User: The target is a toxin from Alphaproteobacteria.

Target sequence: MTGFRVSKAALADLRSIGRYTEKQWGRLQRRLYLKGLNDGFKTLSVTPTIAAERQQFEPPVRIHPYEKHLIVYVLEEKGILIVRVLHQSMDVPGQLSSDHK

Starting minibinder: SEEERKKLIKALKELAEKYPEIKGIDFESYDPSDLVDAVVEKLKKEAGLSHKELAKIFKKLLKKFEKNSGVHVTLLIVAEHIGGEIDIDDLQ

Model: All structures and binding effects here are computed estimates that only experiments could confirm.

User: The binder's Gly70, in helix 4, shares a backbone hydrogen bond with target Phe4. Would G70R make the complex more or less stable?

Model: Far less stable, by prediction, with no reliable binding pose. Arginine is probably too bulky where the backbones meet. The starting design remains the template for further mutations.

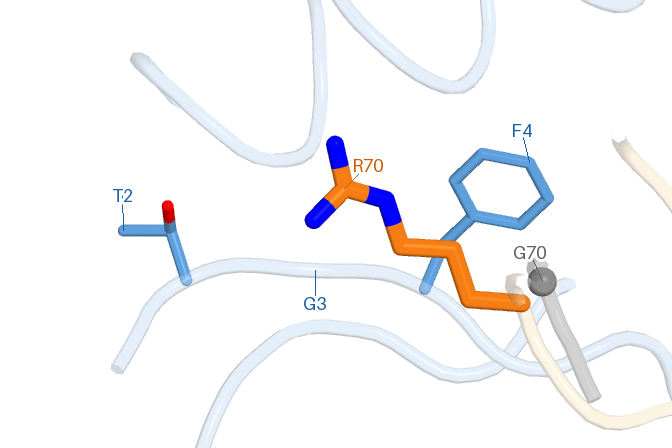
G70R, with the old residue gray, the new one orange, and target Thr2, Gly3 and Phe4 blue. The close-ups each come from a single predicted structure, whose polar contacts are dashed; the text follows the consensus of the predictions, so the two can differ.

User: The binder's loop residues Ser1 and Asn68 make backbone hydrogen bonds with target Thr2 and Val6, respectively. Does binding go down after S1T/N68M?

Model: Yes, predicted binding drops sharply, and the pose is uncertain. Backbone contacts alone don't explain this.

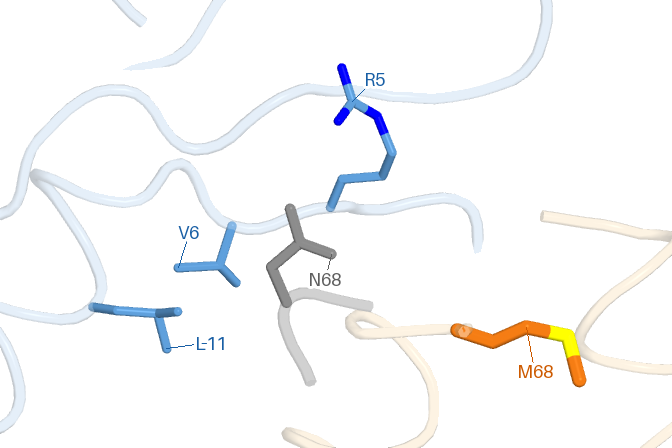
N68M laid onto the template's pose, near target Arg5, Val6 and Leu11.

User: The binder's Glu80, in helix 4, lies against target Arg30 and Arg31, forming a salt bridge with Arg30. Is E80F likely to hurt?

Model: Yes, it is predicted to hurt. No dependable pose emerges, plausibly because phenylalanine cannot balance the arginines' positive charge.

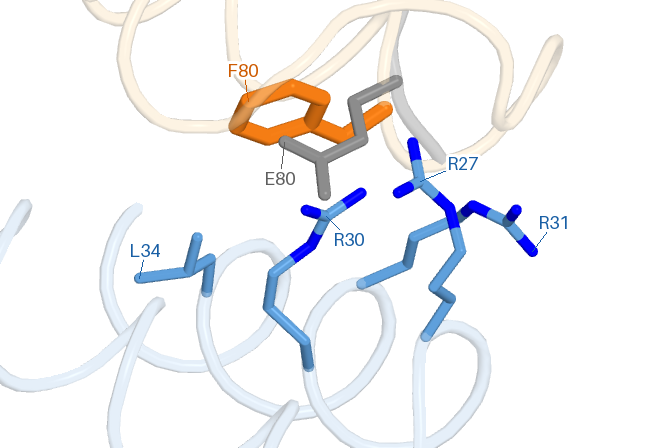
E80F beside target Arg27, Arg30, Arg31 and Leu34.

User: I need to at least match the template. Does R5K/I77L clear that bar? Binder Arg5, in helix 1, touches target Met1; Ile77, in helix 4, touches target Leu34, Lys35 and Asn38.

Model: No, it is predicted to fall short, without a clear pose. Leucine's different branching may fit less well, though either mutation could be responsible.

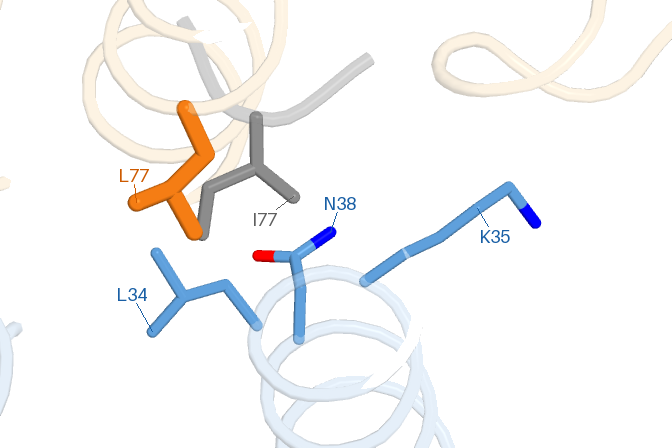
I77L beside target Leu34, Lys35 and Asn38.

User: Binder Val73, in helix 4, touches target Val6, while Glu80 pairs with target Arg30. How would V73S/E80F affect the complex's stability?

Model: Modelled stability falls steeply, leaving the pose unresolved. The loss exceeds that of E80F alone, suggesting that small, polar serine sacrifices useful hydrophobic contact.

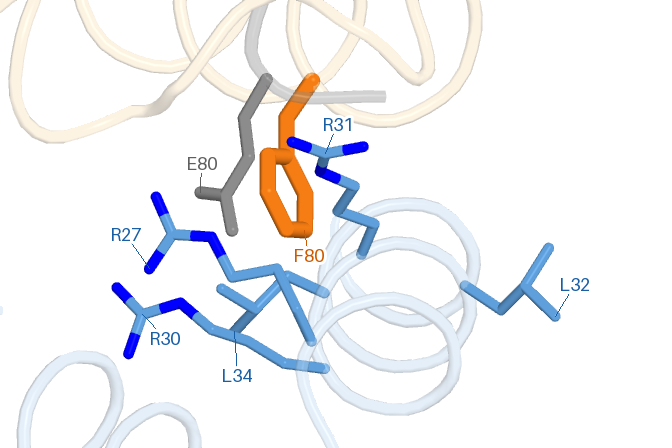
E80F laid onto the template's pose, near target Arg27, Arg30 and Arg31.

User: Does binding fall with H51D/G70A? Binder His51, in helix 3, has no consistent target contact, and Gly70 has its backbone bond to target Phe4.

Model: No, predicted binding rises, making this the template. Ala70 keeps the bond and adds packing against Phe4, while Asp51 finds no regular partner. The pose shifts: binder Asp34 switches its salt bridge from target Lys42 to Lys35, and binder Asp37 and Glu80 gain bridges to target Arg31 and Arg15, respectively. Alanine's methyl may fill a small gap, but neither mutation is isolated.

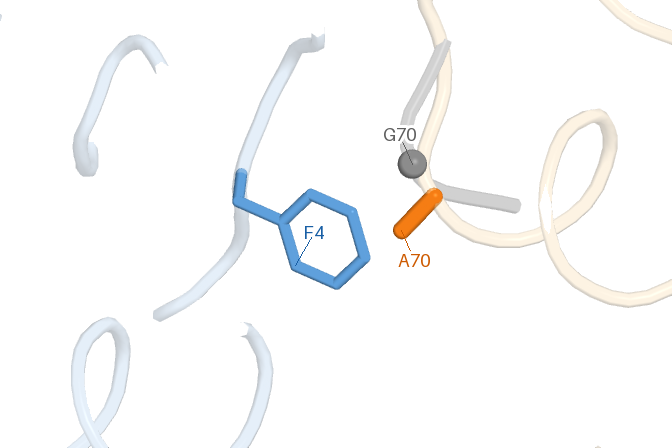
G70A beside target Phe4.

User: Binder Asp37, in helix 2, now pairs with target Arg31. Would D37Y harm the interaction?

Model: Yes, severe harm is expected, and the binder has no convincing placement. Trading a compact acid for a neutral ring probably costs the salt bridge.

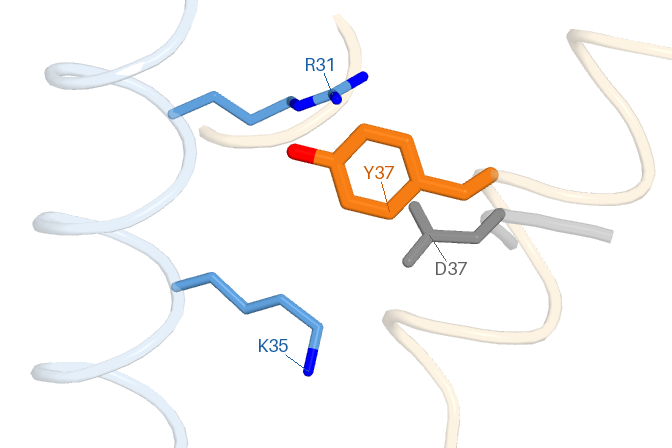
D37Y beside target Arg31 and Lys35.

User: Binder Ser33, in helix 2, grazes target Lys35 and Asp39; loop residue Ser69 grazes target Phe4. Does S33E/S69G measure up to the template?

Model: No, it falls far short in the prediction, with no trustworthy pose. Glutamate might repel Asp39, or glycine might loosen the loop, but such faint contacts settle little.

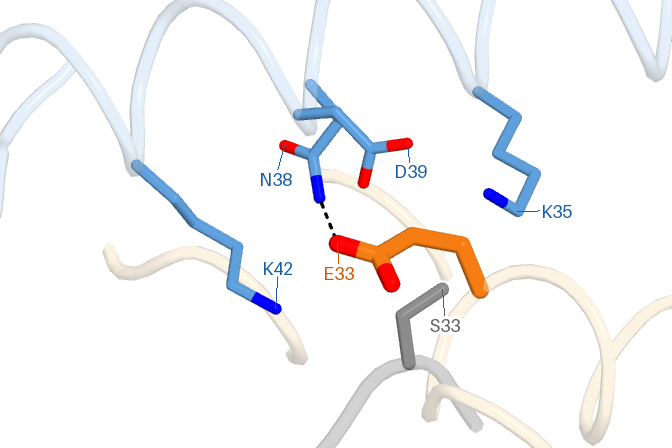
S33E near target Lys35, Asn38, Asp39 and Lys42.

User: Binder Val73 touches target Val6, and loop residue Ile88 touches target Leu11. Would V73F/I88D stabilize or destabilize the complex?

Model: It is predicted to stabilize it greatly, and becomes the template. Phe73 nestles against target Leu14, Asn38 and Phe41, while Asp88 forms a salt bridge with target Arg15, although binder Asp34 loses its bridge. Fuller hydrophobic packing and the new charge pair may both contribute.

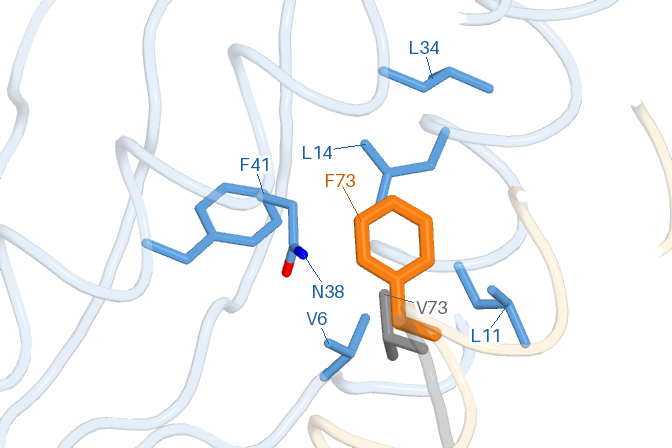
V73F among target Val6, Leu14, Asn38 and Phe41.

User: In the binder's helix 4, His81 rests against target Arg27 and Arg31, with a backbone hydrogen bond to Arg27, which Gly83 just brushes. Does H81R/G83E lower binding?

Model: Yes, computed binding is much lower, and the pose is doubtful. Arg81 may repel the target's arginines, though losing glycine's flexibility could also matter.

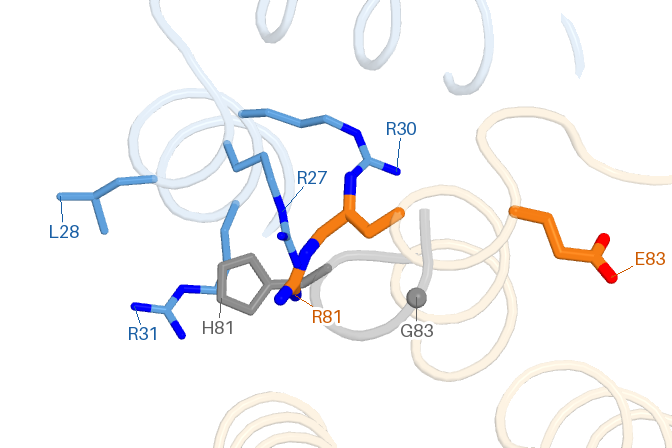
H81R/G83E near target Arg27, Leu28, Arg30 and Arg31.

User: In helix 4, binder Leu76 scarcely reaches target Leu11, while Glu80 bridges target Arg15 and Arg30. Is L76H/E80L likely to hurt?

Model: Yes, a large loss is predicted, with no settled pose. Leucine cannot form those salt bridges, a likely cause, though His76 may share the blame.

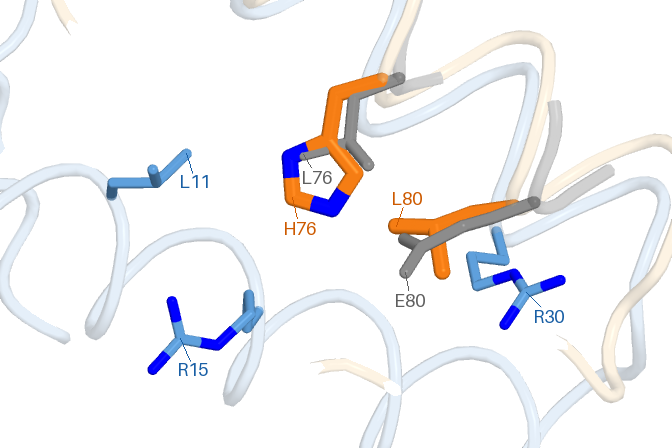
L76H/E80L near target Leu11, Arg15 and Arg30.

User: Is H81T at least as good as the template? It replaces only the histidine lying against target Arg27 and Arg31.

Model: No, it is predicted to fall far short. Thr81 retains the backbone bond to Arg27 and the Arg31 contact, but loses packing against Arg27. Binder Ile77, Glu80 and Leu91 also lose packing contacts. New salt bridges to target Lys35 apparently cannot compensate, which suggests that histidine's ring matters.

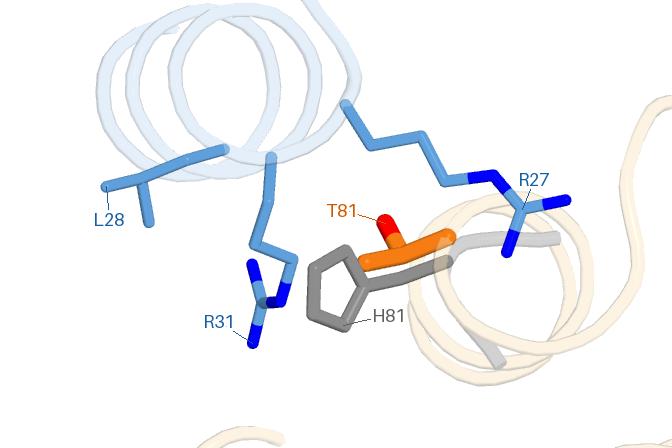
H81T beside target Arg27, Leu28 and Arg31.

User: Binder Phe73 sits against target Leu14, Asn38 and Phe41. Would F73N leave the complex more or less stable?

Model: Much less stable in the prediction, with no well-defined pose. Small, polar asparagine probably cannot fill this largely hydrophobic patch, which supports a role for Phe73 in the earlier gain.

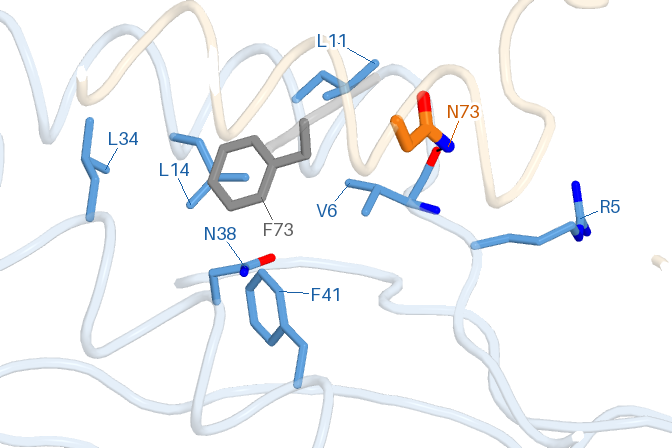
F73N among target Leu14, Leu34, Asn38 and Phe41.

User: Binder Ile82, in helix 4, only skims target Arg27. Does binding go down after I82F?

Model: No, predicted binding goes up, and this variant becomes the template. Phe82 only brushes target Arg27 and Arg31, so its own contacts explain little. Elsewhere, binder Asp31 meets target Lys42, and binder Ser33 and Asp34 gain a hydrogen bond and a salt bridge to target Lys35. The benefit may be indirect.

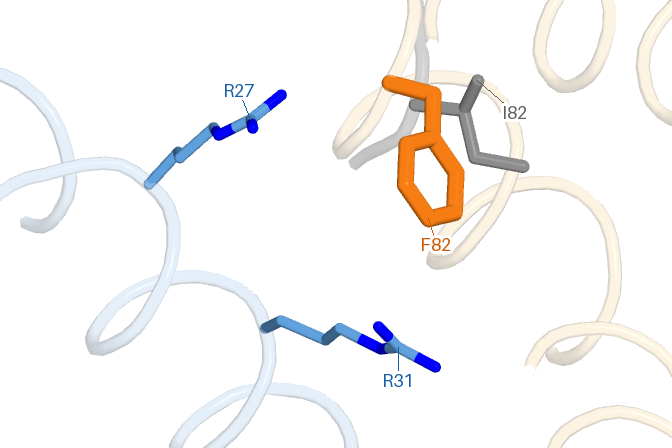
I82F near target Arg27 and Arg31.

User: Binder Thr74, in helix 4, hydrogen-bonds to target Asn38, and His81 both bonds to and leans on target Arg27. Would T74I/H81M damage the interaction?

Model: Yes, heavy damage is expected, and the binder's position is unclear. Both replacements are nonpolar, so lost side-chain hydrogen bonds at either site could explain it.

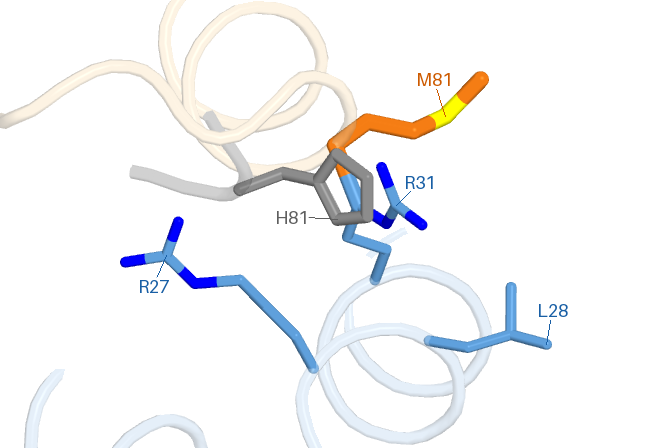
H81M beside target Arg27, Leu28 and Arg31.

User: Binder Glu2, in helix 1, grazes target Met1, and loop residue Ile86 hydrogen-bonds through its backbone to target Arg15. Does E2V/I86M meet the template's standard?

Model: Yes, it is predicted to roughly match it, but is not carried forward. Val2 has no lasting contact and Met86 keeps the backbone bond, so these side chains seem to matter little.

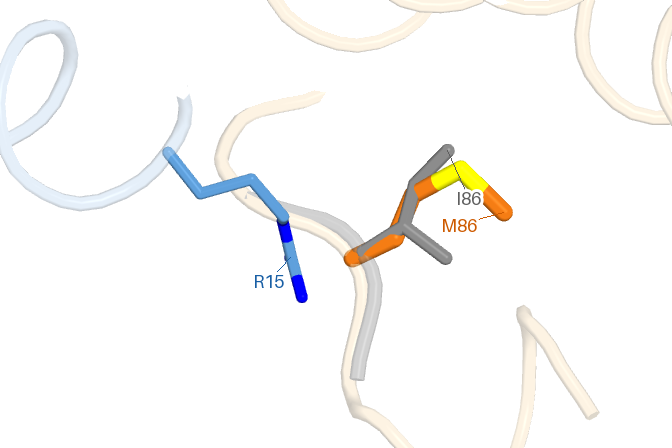
I86M beside target Arg15.

User: Binder Asn68 shares a backbone bond with target Val6, and His81 engages target Arg27 and Arg31. What would N68I/H81W do to the complex's stability?

Model: Predicted stability drops greatly, with no credible pose. Tryptophan may be too large, or isoleucine may distort the loop.

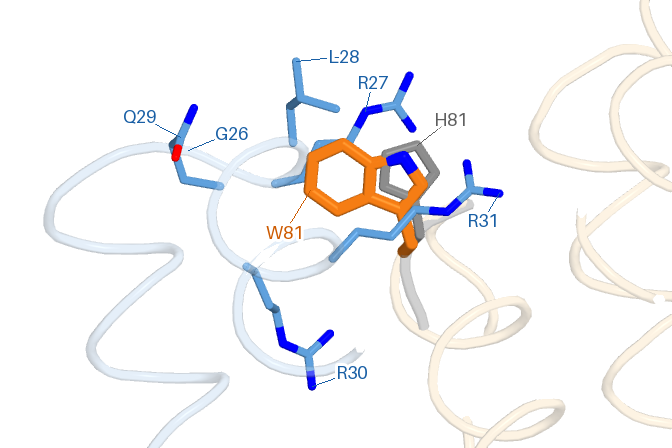
H81W laid onto the template's pose, near target Arg27, Leu28 and Arg31.

User: Binder Glu80 pairs with target Arg15 and Arg30, next to His81's contacts with target Arg27 and Arg31. Does E80N/H81M reduce binding?

Model: Yes, modelled binding is far weaker, and the pose is unreliable. Losing the charge, the ring or both probably undermines the fit to this arginine cluster.

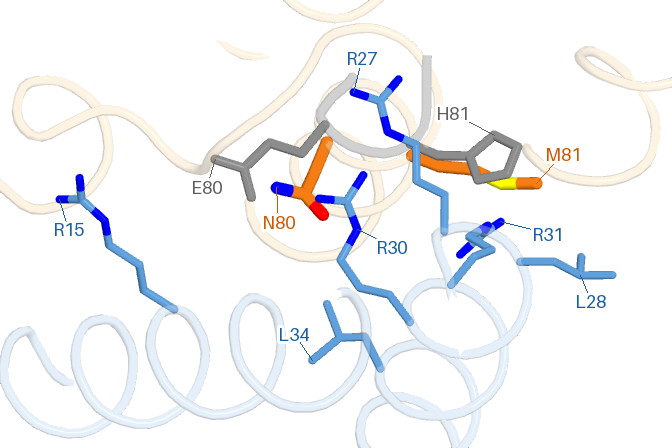
E80N/H81M near target Arg15, Arg27, Arg30 and Arg31.

User: Which design is best overall?

Model: The variant carrying H51D/G70A/V73F/I82F/I88D, predicted to bind far better than the start, with a confidently modelled interface.

Its sequence: SEEERKKLIKALKELAEKYPEIKGIDFESYDPSDLVDAVVEKLKKEAGLSDKELAKIFKKLLKKFEKNSAVHFTLLIVAEHFGGEIDDDDLQ

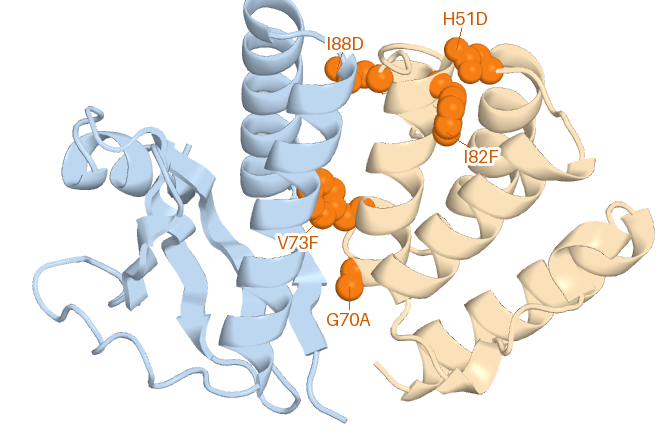
The final complex, with the target pale blue, the binder pale orange, and side chains that differ from the start as orange spheres.

User: What does this target want from a binder?

Model: The predictions favor close packing along binder helix 4: small Ala70 against target Phe4, aromatic Phe73 against target Leu14, Leu34 and Phe41, and branched Ile77 against target Arg31 and Leu34. Binder Thr74 hydrogen-bonds to target Asn38, while His81 offers target Arg27 both packing and hydrogen bonding.

Around these, they favor acids facing the target's basic residues. Binder Glu80, Glu85 and Asp88 pair with target Arg15, with Glu80 also reaching Arg30. Binder Asp34 and Asp37 meet target Lys35, Asp31 meets target Lys42, and in the final complex Asp51 reaches target Arg27.

They argue against a bulky residue at binder position 70, a small polar one at 73, removing the charge at 37 or 80, and replacing His81. Variants altering Asn68, Thr74 or Ile77 also fare poorly, but each carries a second mutation, so that evidence is weaker.